# Mutational analysis of a nanobody against an Aeromonas antitoxin protein

The target is an antitoxin Xre-like helix-turn-helix domain-containing protein from Aeromonas.

Target sequence, possibly a single domain: MAATASLPRQQPAVDPSKALPVVFRILDKWQCSTDEQLRLLGITSRSTLNKYKEASGGIRLSADLQERMSYLLNIHKSLRLLFSLDESIYGWVRKPNSHPFFAGRSAMEVMQGGRVADLYEVATRLHAWRGEMA

Starting nanobody, numbered sequentially along the chain: EVQLVESGGGLVQPGGSLRLSCAASGFPIRNYIMAWFRQAPGKEREFVAESANRFAINYGASVVGRFTMSRDDSKNTVYLQMNSLRAEDTAVYYCAALPNKDVGGPFQYWGQGTLVTVSS

The predicted pose of the binder on its target:
């Protein structure tokens, strides 16, 4: 049983809250609504989301949020390695996907399930697809 | 010598279907992002589809749901299945390739194109 496993978290950041601006820029390019951002980040209030959007570091983040941010960053990194065009890099998450895991759903539809595991499943599949490019 | 040769173009009625092929030689497509573009007379070249492998595929907004890109690495060929064709799909269709190691840059290899005409 070979696990190519949970590679998304093997590159720990210095201050995790310093990744917040990058994460929000990605979500903006994915054209996420406020509600979609709340679901992706596991945040329950708009005021907390807005606080994080204005942060430039030095904020304590829950382990759950840090893990979610790690998977979102890994998803973006994988898309930049798998696709050459911005339309694809930022548009793929909304396109219906016939791969058996997605079963006609888009990656965004899967990730809107709200669980950390939903992000993990998308991140690990994209990461594995990078290995098929070798 | 790297070469991409498109085929399968032709005249088709609206609502019809065509399947384009792009045979690659001089390199194994499994190490390349492969793409389809099209250019109608007097228009800018338009993105149609790109694929890094059999799973990582994306489509242009104007064709999503109607066109399907696939690849057969064993035959070193990519395909574009075009369904529900419309007059605005009339264009010269080009196959393009970009080595995986050069992702982020422009497509490096282009075919000569194959003409698709959708007309009654």
């Amino acid at each position: 049983m070979a696990a190519t496993a949970s590679l998304p978290r093997q590159q720990p950041a210095v201050d995790p809250s310093k990744a917040l601006p990058v994460v929000f820029r990605i979500l903006d390019k994915w054209q996420c609504s406020t509600d979609e951002q709340l679901r992706l980040l596991g945040i329950t209030s708009r005021s907390t989301l807005n606080k994080y959007k204005e942060a430039s570091g030095g904020i304590r983040l829950s382990a759950d949020l840090q893990e979610r941010m790690s998977y979102l960053l890994n998803i973006h990194k994988s898309l930049r390695l798998l696709f050459s065009l911005d339309e694809s890099i930022y548009g793929w998450v909304r396109k219906p996907n016939s791969h058996p895991f997605f079963a006609g759903r888009s990656a965004m539809e899967v990730m809107q399930g709200g669980r950390v595991a939903d992000l993990y499943e998308v991140a690990t599949r994209l990461h594995a697809w990078r290995g098929e490019m070798a | 010598e790297v070469q991409l040769v498109e085929s399968g173009g032709g005249l088709v009625q609206p609502g019809g279907s065509l399947r384009l092929s792009c045979a690659a030689s001089g390199f194994p497509i499994r190490n390349y992002i492969m793409a389809w573009f099209r250019q109608a007379p007097g228009k800018e070249r338009e993105f149609v589809a790109e694929s890094a492998n059999r799973f990582a595929i994306n489509y242009g907004a104007s064709v999503v749901g109607r066109f399907t890109m696939s690849r057969d690495d064993s035959k070193n060929t990519v395909y574009l299945q075009m369904n529900s064709l419309r007059a605005e799909d009339t264009a010269v269709y080009y196959c393009a390739a970009l080595p995986n190691k050069d992702v982020g840059g422009p497509f490096q290899y282009w075919g000569q194109g194959t003409l698709v005409t959708v007309s009654s």

Every structure and binding outcome described here comes from computation, and none from experiment.

## Step 1: N58Y and N100R

Together, N58Y in CDR2 and N100R in CDR3 are predicted to improve binding. Binder N58 touches target F83 and hydrogen-bonds to target S88 and K95. Tyrosine gives up those bonds but lies against a wider patch: target F83, E87, S88, G91, W92 and K95. Binder R100 keeps the asparagine's contact with target M133 without its backbone hydrogen bond.

Nearby, binder F55 gains a backbone hydrogen bond to target N97 and binder A56 reaches target W129, while binder N53 and Y59 lose hydrogen bonds. Broader aromatic packing may contribute, but neither mutation is tested alone. The double mutant becomes the parent.

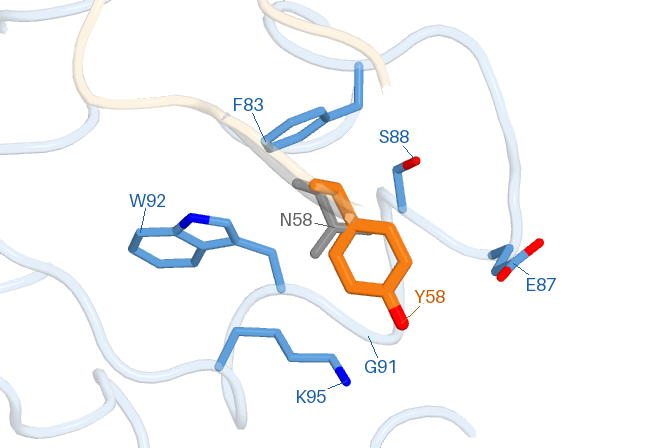
Binder N58Y, with the old side chain in gray, the new one in orange and target F83, E87, S88, G91, W92 and K95 in blue. Each close-up shows one of several predicted models, with close polar atoms joined by dashes; the text follows the consensus of the predictions, so the two can differ.

## Step 2: E50Q

E50Q, in CDR2, comes out far behind in the prediction. The parent's glutamate hydrogen-bonds to the backbone of target S84 and L85 and to the side chains of target S84 and S88. The glutamine variant cannot be placed reliably on the target. Since the two residues are similar in size, the likely loss is the carboxylate, which accepts hydrogen bonds at both oxygens. E50 stays.

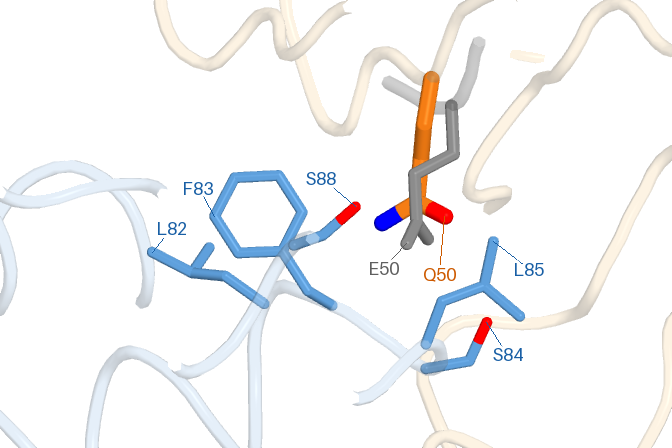
Binder E50Q with target L82, F83, S84, L85 and S88.

## Step 3: N31Y

Predicted binding is essentially unchanged by N31Y in CDR1. The asparagine only grazes target M133, and tyrosine does little more, brushing target M133 and A134 at the chain's end. The ring apparently finds too little surface to matter, and the mutation is not kept.

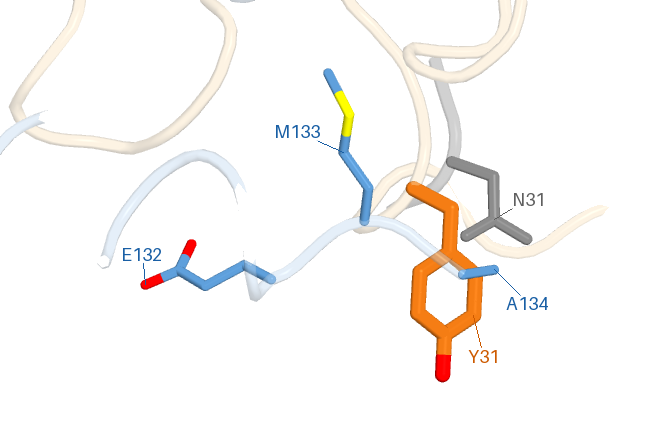
Binder N31Y with target E132, M133 and A134.

## Step 4: Y58R

Y58R comes out level with the parent in the prediction. The nanobody, however, adopts a different pose. Arginine leaves the tyrosine's patch around target F83 and W92, hydrogen-bonds to target T124 and rests against target R125 despite their like charges. The tie therefore does not show that arginine can fill the original site. Y58 is retained.

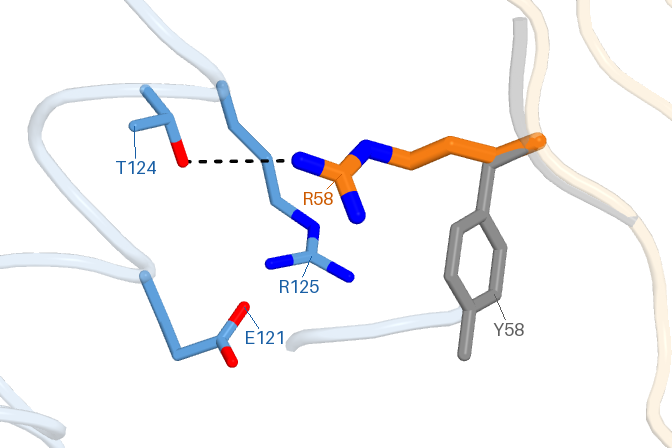
Binder Y58R with target E121, T124 and R125, the old binder superimposed on the new pose.

## Step 5: Y58K

With Y58K, predicted binding is severely impaired. No dependable pose emerges, so there are no new contacts to compare with the tyrosine's. A flexible, positive side chain may be a poor match for a patch containing target F83, W92 and K95. That reading also fits arginine, which matches the parent only in another pose. The parent is unchanged.

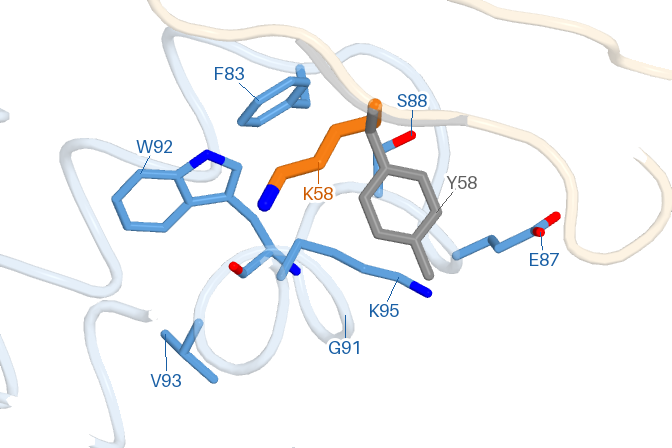
Binder Y58K, overlaid on the parent's pose, with target F83, E87, S88, G91, W92, V93 and K95.

## Step 6: Y58H

Y58H comes out behind in the prediction. Histidine keeps most of the tyrosine's partners and adds a hydrogen bond to target S88, but no longer reaches target G91. Binder N53 regains its hydrogen bond to the target W129 backbone, while binder F55 loses the one to target N97. In this pose, coverage by a larger ring seems to be worth more than a bond to S88. Tyrosine remains.

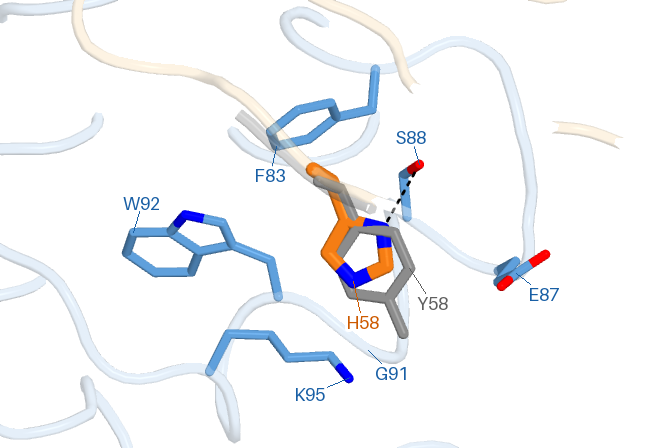
Binder Y58H with target F83, E87, S88, G91, W92 and K95.

## Step 7: E50T

E50T is predicted to impair binding. The pose changes: threonine touches target W129 and R130 and hydrogen-bonds to the W129 backbone, away from the glutamate's partners. A short, neutral side chain probably cannot reproduce the network at target S84, L85 and S88, and the alternative arrangement does not fully compensate. The mutation is dropped.

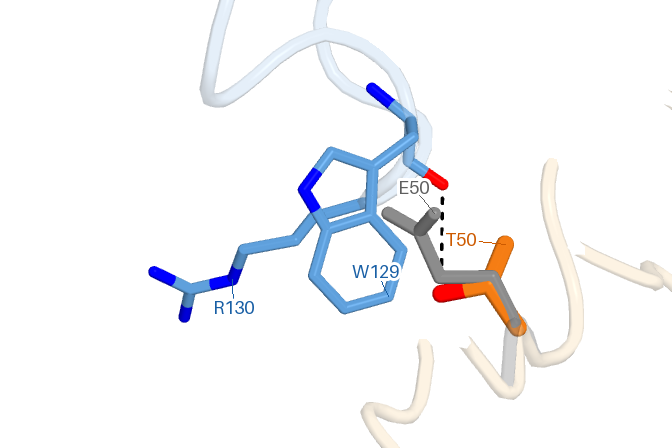
Binder E50T with target W129 and R130, the old binder superimposed on the new pose.

## Step 8: F55L

In CDR2, F55L leaves the design far behind in the prediction. Phenylalanine sits against target H99 and W129, with its backbone hydrogen-bonded to target N97. Leucine retains only W129. Binder A56 also loses its contact with W129, and binder E50 packs less closely against target S84. Hydrophobicity alone appears insufficient where a flat ring can span the target's histidine and tryptophan. F55 is kept.

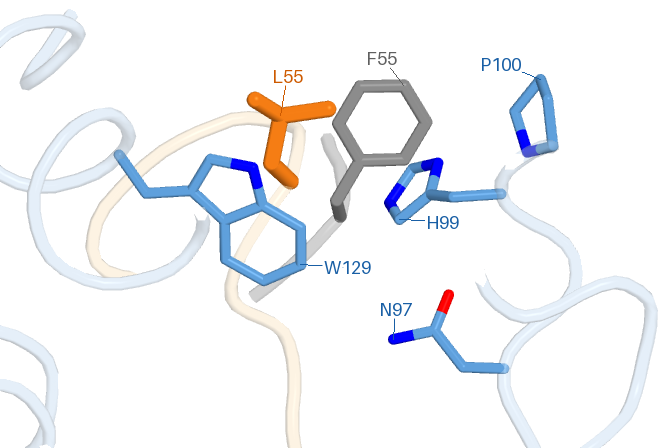
Binder F55L with target N97, H99, P100 and W129.

## Step 9: E50L

A large impairment of binding is predicted for E50L. As with glutamine, the modelled complex is too uncertain to interpret. Leucine's side chain cannot hydrogen-bond to the serines and backbone that the glutamate engages, which again points to a need for the carboxylate. The parent keeps E50.

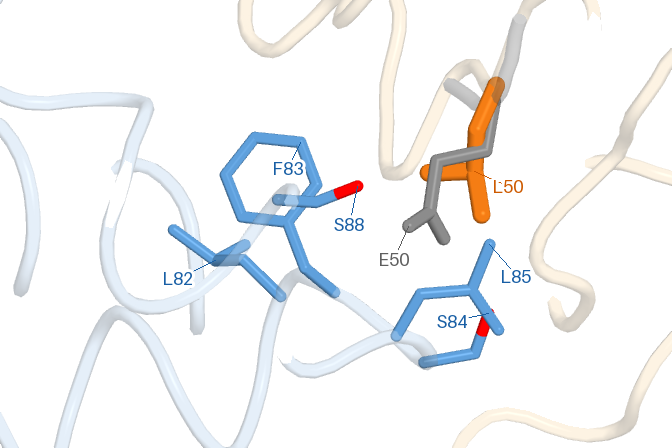
Binder E50L, overlaid on the parent's pose, with target L82, F83, S84, L85 and S88.

## Step 10: F107H

F107H, in CDR3, makes no appreciable difference to predicted binding. Phenylalanine rests against target S84, whereas histidine only skims it. Binder L98 moves into closer contact with the same serine, which may offset the loss. The mutation is not carried forward.

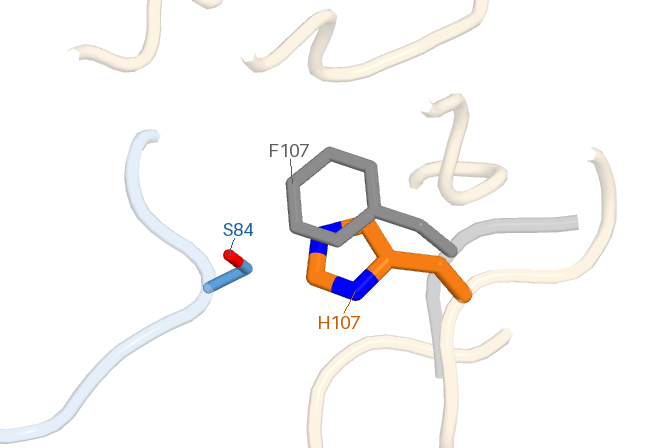
Binder F107H with target S84.

## Step 11: R54N

R54N, in CDR2, comes out ahead in the prediction. Neither arginine nor asparagine makes lasting contact with the target, although neighboring binder F55 now also touches target S98. An indirect effect on loop shape or charge is possible, but the contacts do not establish a cause. This variant becomes the parent.

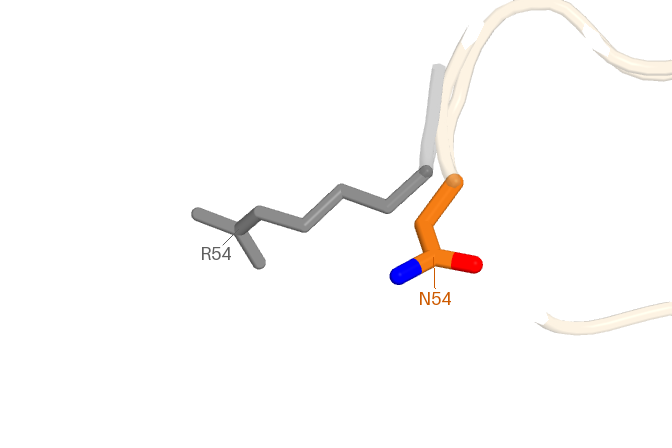
Binder R54N, with no target residue near enough to be drawn.

## Step 12: I57F

I57F, also in CDR2, is predicted to impair binding sharply. Isoleucine and phenylalanine both make only marginal contact with target F83 and W92. Binder Y58 gains a hydrogen bond to the target E87 backbone, and binder F55 loses its contact with target S98. These small shifts do not account for so large a drop, though the bulkier ring might disturb the loop. I57 stays.

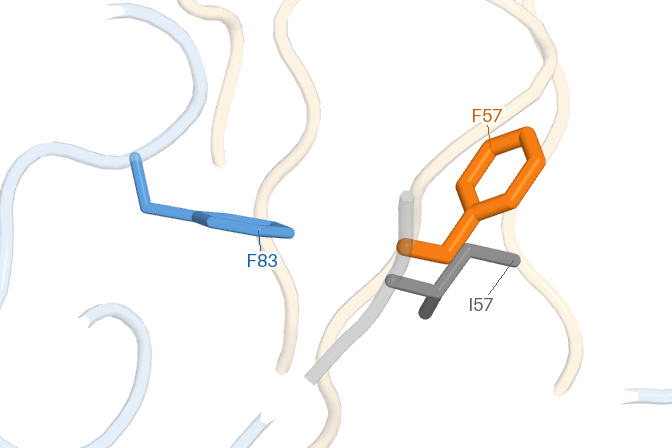
Binder I57F with target F83.

## Step 13: A52Y and V103I

The pairing of A52Y in CDR2 with V103I in CDR3 comes out well behind in the prediction, by a large margin. In the parent, binder A52 meets target L82 and binder V103 meets target L81, both helical residues. The double mutant has no credible pose. Each mutation adds bulk at an existing contact, so crowding is plausible, but their effects cannot be separated. Neither is kept.

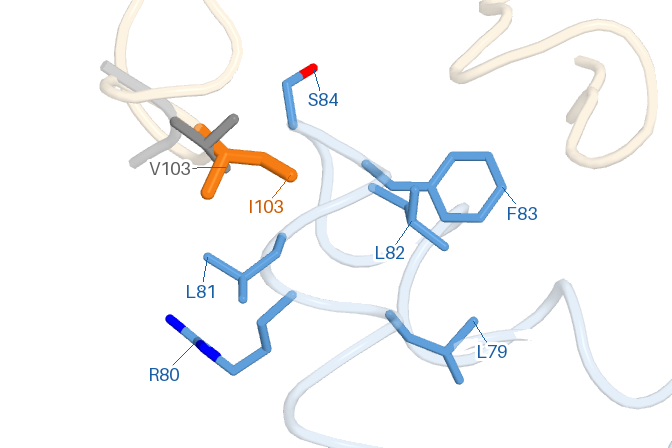
Binder V103I, overlaid on the parent's pose, with target L79, R80, L81, L82, F83 and S84.

## Step 14: N53T

Predicted binding is greatly impaired by N53T in CDR2. Asparagine lightly touches target W129, and threonine lightly touches target W129 and E132, while binder F55 loses contact with target S98. The contacts leave the size of the effect unexplained. Threonine branches close to the backbone and may suit this loop's shape poorly. The parent retains N53.

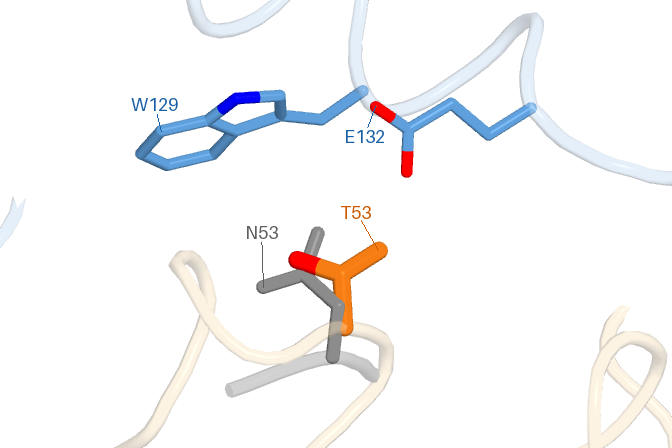
Binder N53T with target W129 and E132.

## Step 15: L98K

L98K, in CDR3, is predicted to improve binding. Leucine only grazes target S84, whereas lysine lies against it. Binder I33 also comes into contact with S84, and binder E50 loses its hydrogen bond to that serine's side chain while keeping those to the backbone. No salt bridge appears, so closer packing around the loop is a plausible explanation. The mutation is kept.

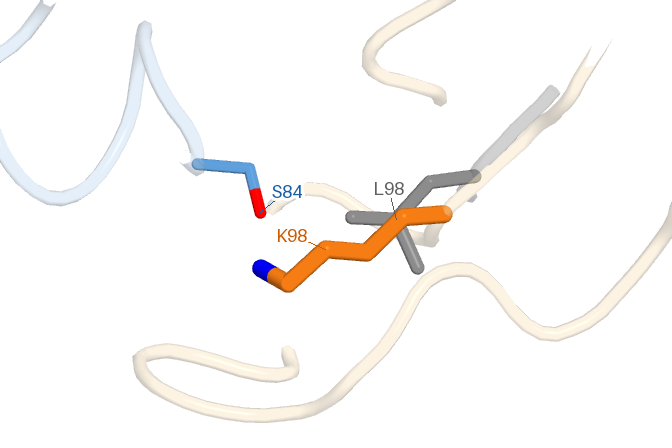
Binder L98K with target S84.

## The resulting design

The best design carries R54N, N58Y, L98K and N100R. It comes out far ahead of the starting nanobody in the prediction, and its interface is modelled with confidence.

Final sequence: EVQLVESGGGLVQPGGSLRLSCAASGFPIRNYIMAWFRQAPGKEREFVAESANNFAIYYGASVVGRFTMSRDDSKNTVYLQMNSLRAEDTAVYYCAAKPRKDVGGPFQYWGQGTLVTVSS

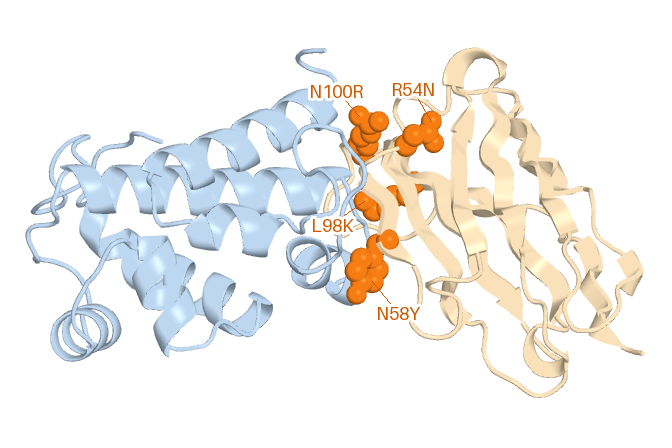
The whole final complex, with the target in pale blue, the binder in pale orange and side chains that differ from the start as orange spheres.

## What the predictions favor against this target

The predictions favor an interface led by CDR2 and centered on target L82 to S88. Binder position 50 calls for glutamate, which hydrogen-bonds to the target S84 and L85 backbone and to S88. Glutamine, threonine and leucine all fare worse. Aromatic residues are favored on either side of binder position 57: phenylalanine at 55 against target H99 and W129, and tyrosine at 58 across target F83, E87, S88, G91, W92 and K95. Leucine at 55 and histidine or lysine at 58 are best avoided, and arginine at 58 changes the pose without a predicted gain.

Binder I33, F47, A52, A56 and V103 supply nonpolar contacts along target R80 to E87, and enlarging A52 and V103 together is disfavored. In CDR3, lysine at 98 is preferred to leucine beside target S84. Binder R100 hydrogen-bonds to the target W129 and R130 backbone in the final model, though its individual contribution is unknown.

Sparse contact does not make a position free to change. Binder positions 31 and 107 tolerate the mutations tried, but within CDR2 the predictions favor asparagine over arginine at 54 and strongly disfavor threonine at 53 and phenylalanine at 57.